Target, the MpsC domain-containing protein of a Na+-translocating membrane potential-generating system from Bacillota: MTKERMNAIRIIDELIAYFFAQQITDINIDLDYGLSQTEISVQGPCKEEPADLDQLEDVLNSERQEELEEYYSSLLGENRNYHELNLLGALVDGADITFDNQQLSITVYRKRS

Starting antibody Fv: VH: EVQLLESGGDLIQPGGSLRLSCAASGVTVRYNYMSWVRQAPGKGLEWVSIITRKGNTYYADSVKGRFTISRDNSKNTLYLQMHSLRAEDTAVYYCARLLKKNGIDVWGKGTTVTVSS VL: DIVMTQSPSFLSASVGDRVTITCRASQGISNRVAWYQQKPGKAPKLLIQAKFVLRSGVPSRFSGSGSGTEFTLTISSLQPEDFATYYCQQVYSLSWTFGQGTKVEIK

Computed backbone of the complex, before any changes:
């Protein structure tokens, strides 16, 4: 499995973990593993506004860090803290987060170098 | 389906007042950074005002003290209250949803304000 | 406010041409530039969001690049539907300034 495919799996894993932490179990996932960028979109019904939407946006739109990316990729399938949003931010180049009509939607982007 | 529908544009004399409305569907005004952007005839885009998720408001220098952005969360509606209108305020006014740090992904169709004596 | 200076103001081109539009920021903006396409009588459409991420549904002939204070929108092979006005916007701070626009016309 390539490093980029492992990163996509890790990103999806972290996003699903976040949705479970929000008690969202009806989850739709769309993965577009394109030539120039990977786009991952996760949506689900959410009765209450998630805490810290601004913090989540800031983390996921922070500068991607190559050192943390390598560390995070090595943890696939192991025990880890699913609340470590900084590690997810190290794997993505940006995110669009919306909470409208009682639906939480997170779309993340990862560019191919 | 996501839509922003502006209304309230009119022909008005200088010094007049006008209130623009933006009815939102598929976008919840309370949970989003919302903005007004205007475009004078034959000119470029100009940012006018922003209201944040927490309700903090920001204005371009050209409209500060004359315009007020607000929202009615129960009606899912954004407003722009305009006072002391000038000829240079003549423009199409767009309601917009801003993705924080990423860009404006939803635009209304616009409503036209003409300030002429 | 962060001033965005866009060039050229007008560009005449043929179908199939490679088109470049430049936007310069008055300070560093951490690649937080957005690009919009606007056709006459229509609202703008977001093409490229911050960090040069292409919006879903936008053709791959559109790309963004740049660093520091200079940013470029490139259309690799101009199509008939690409004749429009293009705007850059800084999305680094809440002042949300736009470039003055570049009109791309058919030669």
């Amino acid at each position: 499995m390539t490093k980029e495919r492992m990163n996509a799996i890790r990103i999806i894993d972290e996003l699903i973990a976040y949705f479970f932490a929000q008690q969202i179990t009806d989850i739709n996932i769309d993965l577009d593993y394109g030539l120039s960028q990977t786009e991952i979109s996760v949506q689900g019904p959410c009765k209450e506004e998630p805490a810290d939407l601004d913090q989540l946006e800031d983390v996921l739109n922070s500068e991607r860090q190559e050192e943390l990316e390598e560390y995070y990729s090595s943890l696939l399938g192991e025990n880890r803290n699913y609340h470590e949003l900084n590690l997810l931010g190290a794997l993505v180049d940006g995110a669009d987060i919306t909470f409208d009509n009682q639906q939480l939607s997170i779309t993340v982007y990862r560019k191919r170098s | 389906e996501v839509q922003l529908l502006e209304s309230g544009g009119d022909l008005i004399q200088p010094g007049g007042s006008l209130r623009l409305s933006c009815a939102a569907s598929g976008v919840t005004v309370r949970y989003n950074y919302m903005s007004w952007v205007r475009q004078a005839p034959g000119k470029g885009l100009e940012w006018v005002s922003i209201i944040t998720r927490k309700g903090n408001t920001y204005y371009a220098d050209s409209v500060k003290g004359r315009f007020t952005i607000s929202r009615d969360n129960s009606k899912n509606t954004l407003y722009l209250q305009m006072h002391s209108l000038r000829a240079e305020d003549t423009a199409v006014y767009y309601c917009a949803r801003l993705l924080k740090k990423n860009g404006i992904d939803v635009w209304g169709k616009g409503t036209t304000v003409t300030v002429s004596s | 406010d962060i001033v965005m200076t866009q060039s050229p103001s007008f560009l005449s081109a043929s179908v199939g041409d490679r088109v470049t539009i430049t936007c310069r920021a008055s300070q560093g903006i951490s690649n937080r530039v957005a690009w919009y396409q606007q056709k006459p009588g229509k609202a703008p459409k977001l093409l490229i969001q911050a960090k040069f991420v292409l919006r879903s549904g936008v053709p791959s002939r559109f790309s963004g690049s740049g660093s520091g204070t200079e940013f470029t929108l490139t259309i690799s092979s101009l199509q008939p539907e690409d004749f429009a006005t293009y705007y850059c916007q800084q999305v680094y701070s809440l002042s949300w300034t736009f470039g003055q626009g570049t009109k791309v016309e058919i030669k």

The site was a strongly acidic surface of the target: a helix bearing Asp54, Glu57, Asp58 and Asn61, strands bearing Gln37, Asp93 to Asp100 and Tyr109, and nearby loops. Numbering runs sequentially along each chain, not by an antibody scheme. All structures were predicted, and each effect came from comparing modelled interfaces, not from measurement. Each mutant was built on the template, meaning the best design so far. The first template was the starting Fv, which had no reliable pose.

## Mutant 1: VL 53 and 55

According to the prediction, changing VL Val53 to Phe and VL Arg55 to Gln gave worse binding than the template. This added bulk to CDR-L2 and removed a positive charge, but neither design docked convincingly, so no contact explained the drop.

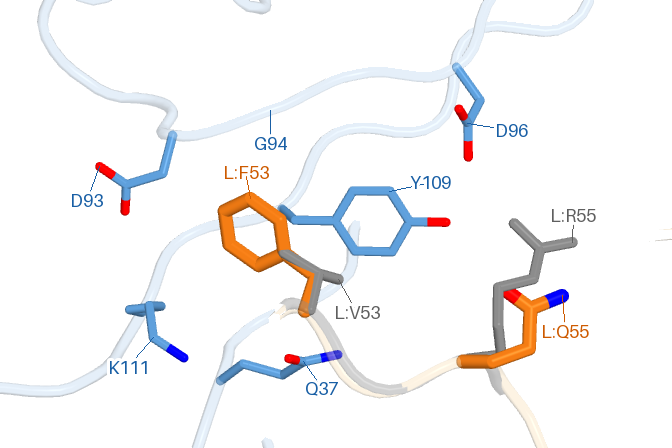
VL Val53 to Phe and Arg55 to Gln near target Asp93, Asp96 and Tyr109, with old side chains gray, new ones orange and target residues blue. These views use one predicted model apiece and draw its polar contacts as dashes; some don't hold up in repeat predictions, and the text doesn't count them.

## Mutant 2: VH 102 and VL 53

With VH Asn102 to His and VL Val53 to Ile, the modelled Fv performed worse than the template. Both side chains, in CDR-H3 and CDR-L2 respectively, grew larger, and the pose stayed uncertain.

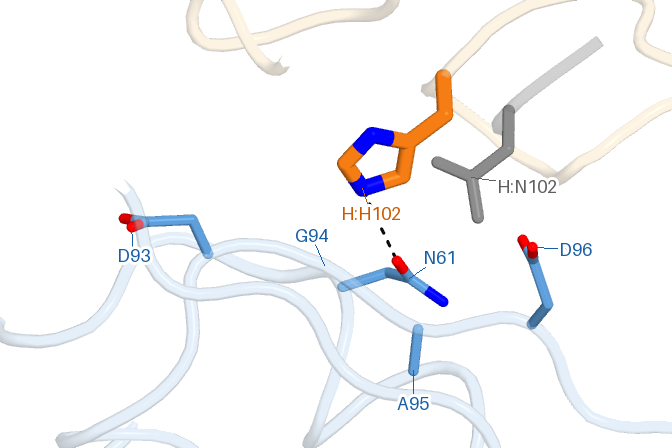
VH Asn102 to His with target Asn61, Ala95 and Asp96.

## Mutant 3: VH 30 and VL 56

The sequence containing VH Arg30 to Gln and VL Ser56 to Val was predicted to bind more loosely. Losing a CDR-H1 cation might hurt against an acidic target, but without a dependable pose that remained a guess.

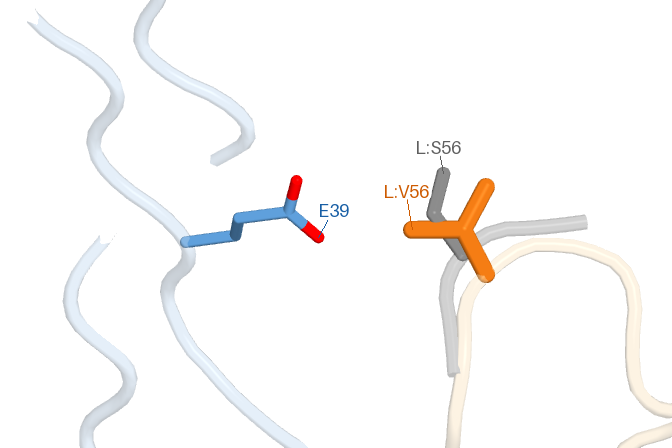
VL Ser56 to Val with target Glu39.

## Mutant 4: VH 26, 31 and 97

Combining VH Gly26 to Ser, Tyr31 to Gly and Arg97 to Tyr gave weaker predicted binding. CDR-H1 lost an aromatic ring and CDR-H3 a charge, with no trustworthy complex to show which mattered.

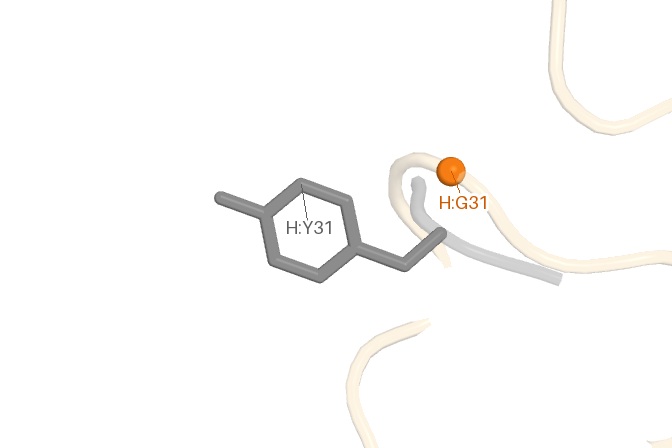
VH Tyr31 to Gly, with the old binder laid onto the new pose and no target residue close enough to draw.

## Mutant 5: VH 27 and 28

The variant with VH Val27 to Met and Thr28 to Ile fell below the template in the model. A greasier CDR-H1 still left the Fv without a settled position on the target.

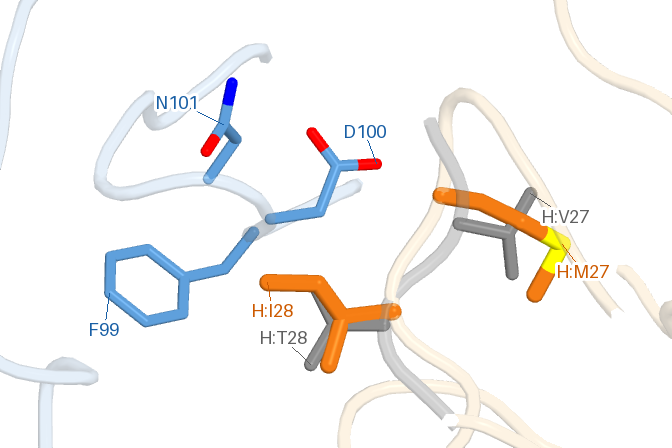
VH Val27 to Met and Thr28 to Ile with target Phe99, Asp100 and Asn101.

## Mutant 6: VL 53

VL Val53 to Ile alone was predicted to bind more tightly, and it became the template. A defined pose appeared, with Ile53 resting against target Asp93 and Tyr109. The extra carbon probably improved the fit against the strands. Mutant 2 had carried the same mutation, so VH His102 had apparently cancelled the benefit.

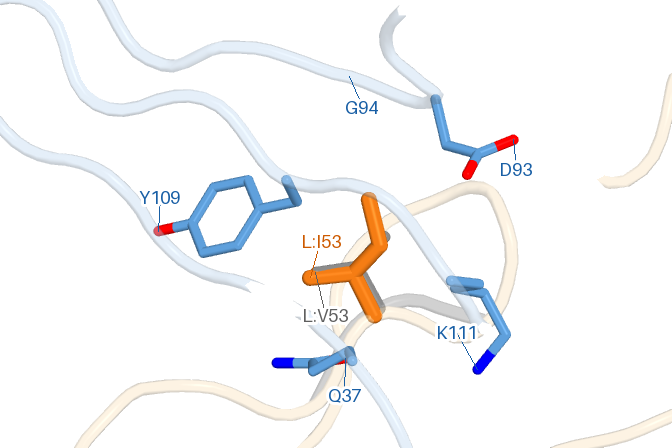
VL Val53 to Ile with target Gln37, Asp93 and Tyr109.

## Mutant 7: VH 102 and VL 54

According to the prediction, VH Asn102 to Phe with VL Leu54 to Gln bound far worse than the template. Asn102 had hydrogen-bonded to target Asn61, Asp96 and the Ala95 backbone, while the Leu54 backbone had bonded to target Gln37. The mutant no longer docked reliably. A phenyl ring may have crowded that polar spot, though neither mutation was tested alone.

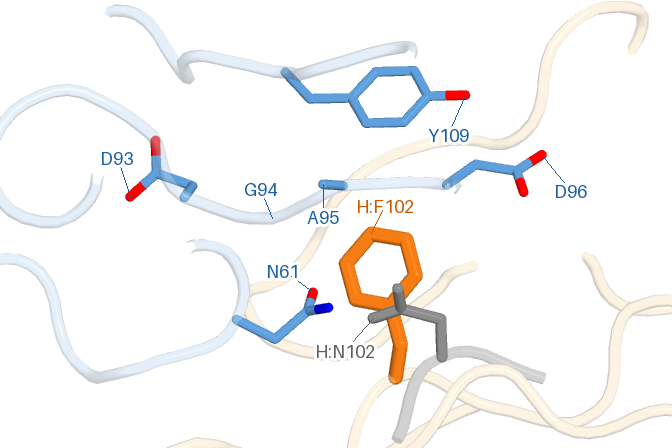
VH Asn102 to Phe with target Asn61, Ala95 and Asp96.

## Mutant 8: VH 33

The VH Tyr33 to Leu variant performed worse in the model. This CDR-H1 tyrosine had leaned on target Asp54 and hydrogen-bonded to it, and with leucine the pose became uncertain. Leucine offers a carboxylate no donor, which likely explained the loss.

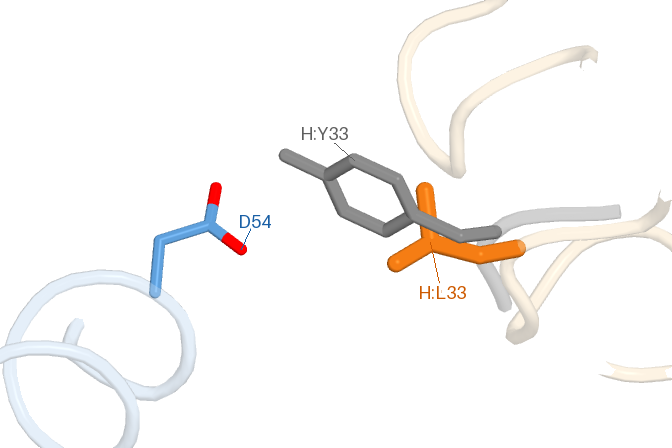
VH Tyr33 to Leu with target Asp54.

## Mutant 9: VH 99 and VL 32

The sequence containing VH Leu99 to Arg and VL Arg32 to Trp was expected to bind more loosely. VH position 99 moved its packing from target Asp96 to Thr98. In CDR-L1, Arg32 had bonded to the target Asn61 backbone, whereas Trp32 only grazed that residue.

VL Lys51 gained hydrogen bonds to the target backbone, but VH Arg30 and Tyr31 lost target Glu49, and VH Tyr33 lost target Asp54. Notably, the new arginine found no salt bridge despite the surrounding acids.

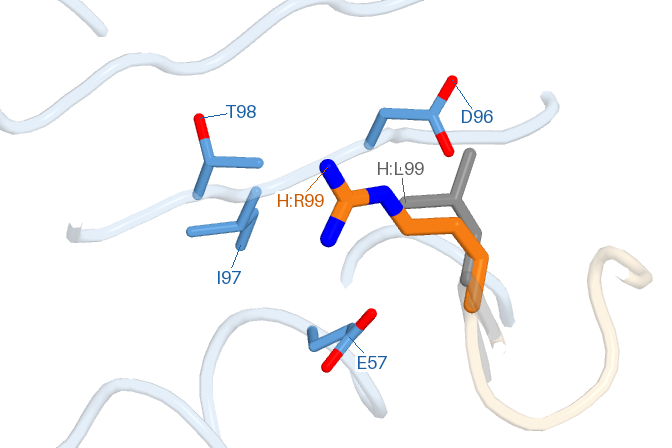
VH Leu99 to Arg with target Glu57, Asp96 and Thr98.

## Mutant 10: VH 28 and 100

VH Thr28 to Asp with VH Lys100 to Tyr improved predicted binding, and both were carried forward. Asp28 kept the backbone hydrogen bond and packing with target Asp100 and gained a bond to the target Asn101 backbone. However, it traded threonine's side-chain bond to Asp100 for a close like charge. Lys100 had formed salt bridges with target Asp54 and Asp58, while Tyr100 lay against target Glu57.

The VH Arg30 and Lys101 salt bridges also went, as did VL Ile53's packing on target Asp93. With so much lost, the contacts did not readily explain the gain.

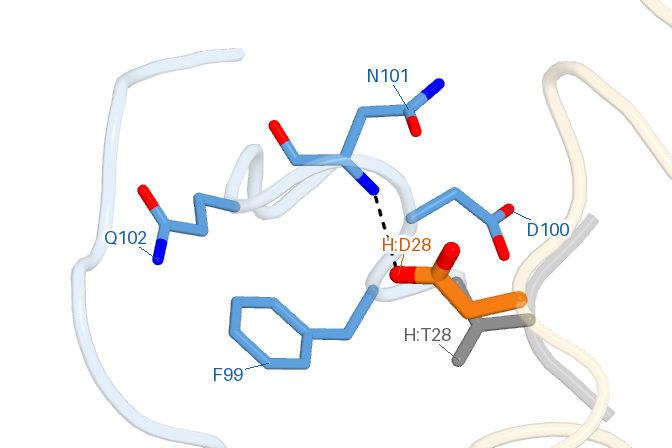
VH Thr28 to Asp with target Phe99, Asp100 and Asn101.

## Mutant 11: VH 102 and VL 54

With VH Asn102 to Ala and VL Leu54 to Tyr, the modelled Fv performed far worse than the template. Asn102 had bonded to target Asp96 and the Ala95 backbone, and the Leu54 backbone to target Gln37. No credible pose survived, and the blame could not be divided.

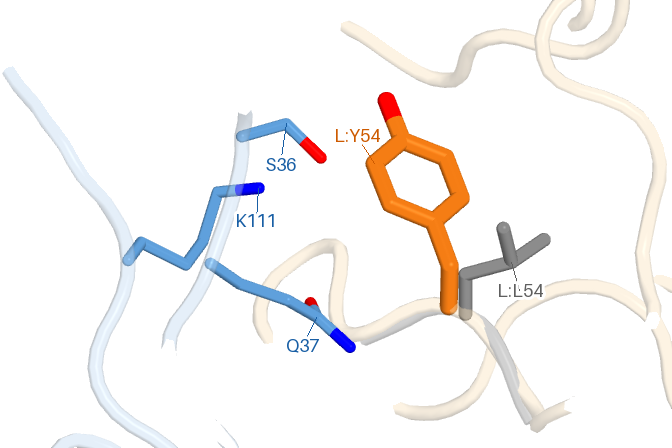
VL Leu54 to Tyr with target Ser36, Gln37 and Lys111.

## Mutant 12: VH 102, VL 32 and 51

The sequence containing VH Asn102 to Ala, VL Arg32 to His and VL Lys51 to Ala was predicted to bind more tightly, and became the template. All three positions gave up contacts. Ala102 lost asparagine's hydrogen bonds and only brushed target Asp96, His32 lost the bond to the target Asn61 backbone, and Ala51 lost the salt bridge with target Glu63.

Meanwhile, VH Tyr100 gained packing and a hydrogen bond with target Asp58, and VH Lys101 settled against target Asn61. The smaller side chains may together have let CDR-H3 sit better on the helix.

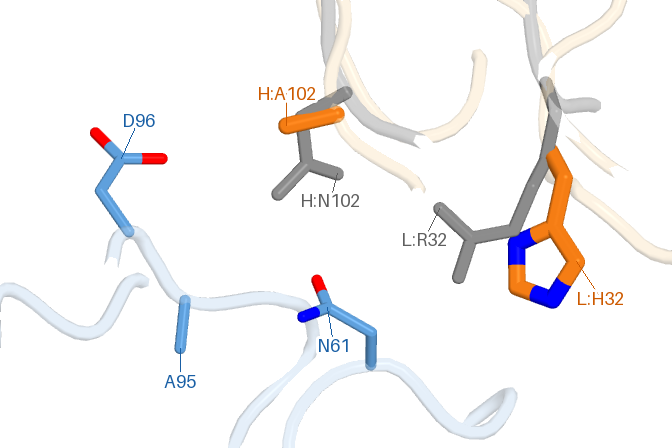
VH Asn102 to Ala and VL Arg32 to His with target Asn61, Ala95 and Asp96.

## Mutant 13: VH 57

According to the prediction, VH Thr57 to Ile bound about the same as the template, and it was not kept. Neither side chain at this CDR-H2 position made lasting contact with the target.

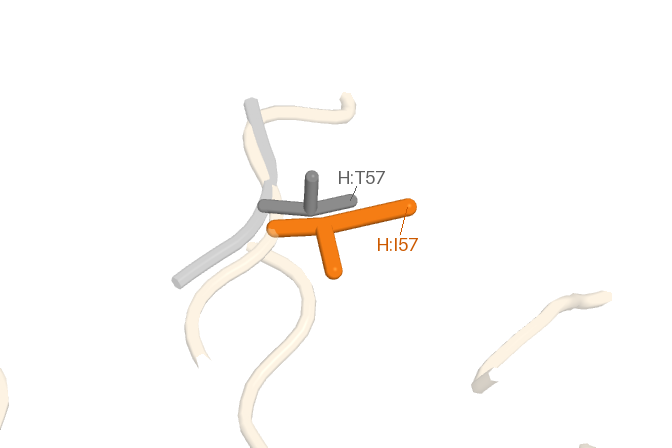
VH Thr57 to Ile, with no target residue close enough to draw.

## Mutant 14: VL 55

The VL Arg55 to Leu variant performed worse in the model. Arginine had made a salt bridge with target Asp96 and a hydrogen bond with target Tyr109, while leucine hardly reached either. VH Asp28 also lost packing and VH Lys54 a salt bridge. VL position 55 seemed to need a long, positively charged donor.

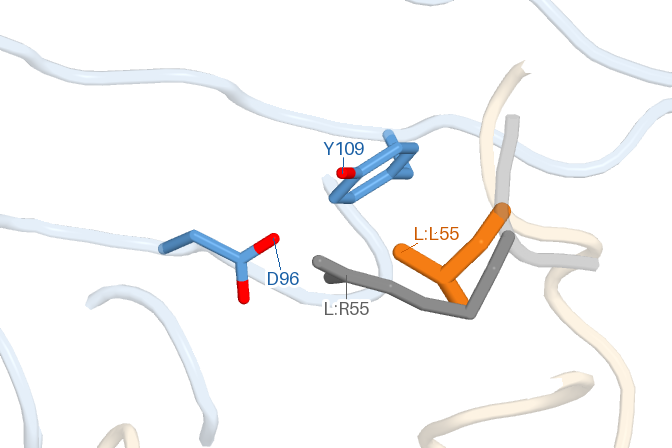
VL Arg55 to Leu with target Asp96 and Tyr109.

## Mutant 15: VH 32

VH Asn32 to Tyr was predicted to loosen binding greatly. Tyrosine kept the hydrogen bond to target Asp100, added one to the target Phe99 backbone, and packed against target Thr98 and Asp100. But nearby VH Asp28 lost its packing on Asp100 and its bond to the target Asn101 backbone. The ring probably displaced CDR-H1, so extra local contacts did not mean a better interface.

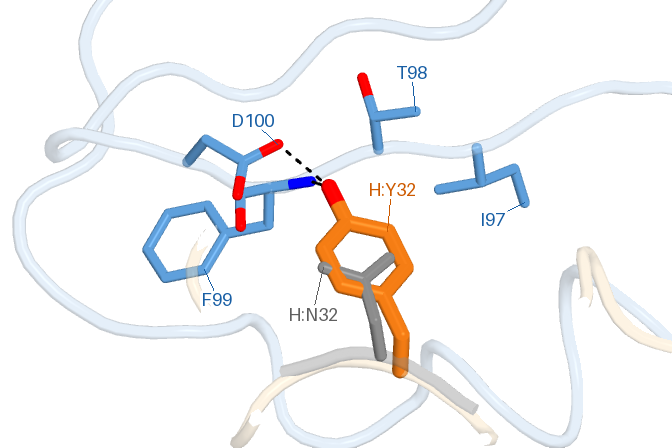
VH Asn32 to Tyr with target Thr98, Phe99 and Asp100.

## Mutant 16: VL 54 and 55

VL Leu54 to Tyr with VL Arg55 to Lys gave better predicted binding, and both joined the template. Tyr54 retained the backbone bond to target Gln37, adding packing there and a hydrogen bond to target Ser36. Lys55 preserved both of arginine's interactions, with target Asp96 and Tyr109. VH Arg53 gained packing on target Leu53, while VH Lys54 lost its salt bridge to target Asp54.

Mutant 11 had fared badly with the same VH Ala102 and VL Tyr54, so their value apparently depended on the residues at VL 32, 51 or 55.

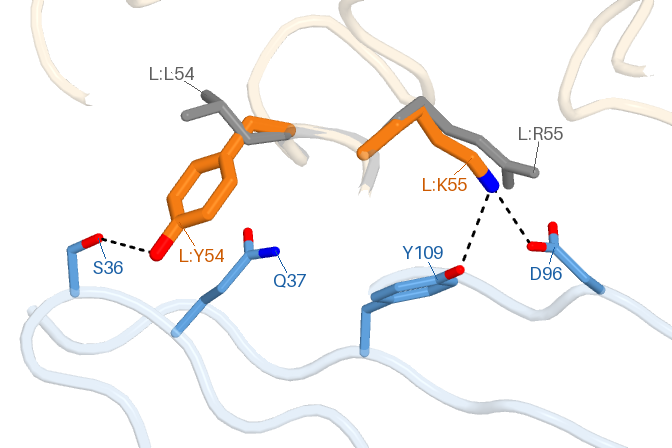
VL Leu54 to Tyr and Arg55 to Lys with target Ser36, Gln37, Asp96 and Tyr109.

## Mutant 17: VH 101

The modelled VH Lys101 to Tyr variant performed far worse than the template. Lysine had lain against target Asn61, and with tyrosine the pose became unreliable. A rigid ring may not have fitted where the flexible cation did.

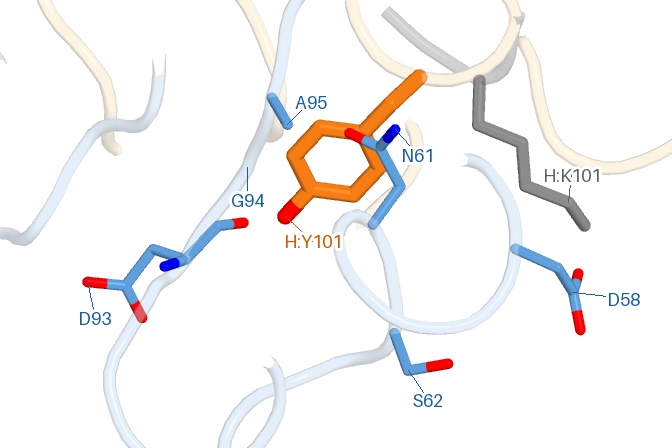
VH Lys101 to Tyr, laid onto the earlier design's pose, with target Asp58, Asn61 and Asp93.

## The final design and the target's preferences

Mutant 16 was the best overall, with a confident interface and far better predicted binding than the start: VH: EVQLLESGGDLIQPGGSLRLSCAASGVDVRYNYMSWVRQAPGKGLEWVSIITRKGNTYYADSVKGRFTISRDNSKNTLYLQMHSLRAEDTAVYYCARLLYKAGIDVWGKGTTVTVSS VL: DIVMTQSPSFLSASVGDRVTITCRASQGISNHVAWYQQKPGKAPKLLIQAAFIYKSGVPSRFSGSGSGTEFTLTISSLQPEDFATYYCQQVYSLSWTFGQGTKVEIK

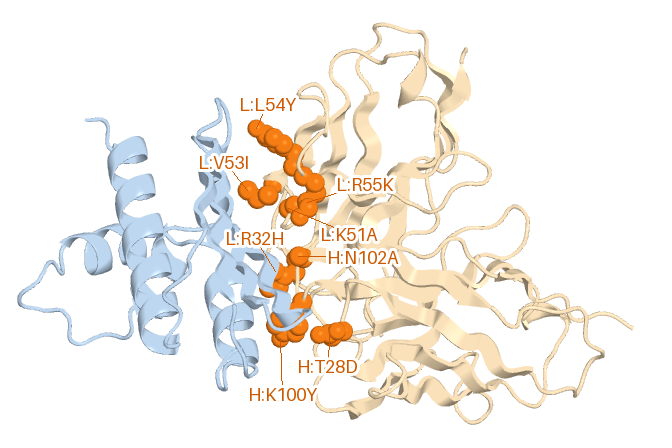
The final complex, with the target pale blue, the binder pale orange and side chains that differ from the start as orange spheres.

On the target strands, the predictions favored a CDR-L2 with isoleucine at VL 53 against Asp93 and Tyr109, and a cation at VL 55 for Asp96. In the final context, tyrosine at VL 54 suited target Ser36 and Gln37. Target Asp100 was held by VH Asp28's backbone, the compact donor VH Asn32 and a salt bridge from VH Arg97.

Along the target helix, the favored arrangement had VH Arg53 pairing with Asp54 and Glu57, VH Tyr100 covering Glu57 and Asp58, and VH Lys101 against Asn61. Smaller residues at VH 102, VL 32 and VL 51 worked as a set.

The predictions disfavored tyrosine at VH 32 or 101, histidine at VH 102, and leucine in place of the polar VH 33 or VL 55. Acidic as the target was, they rewarded well-placed cations and a good fit over more positive charge.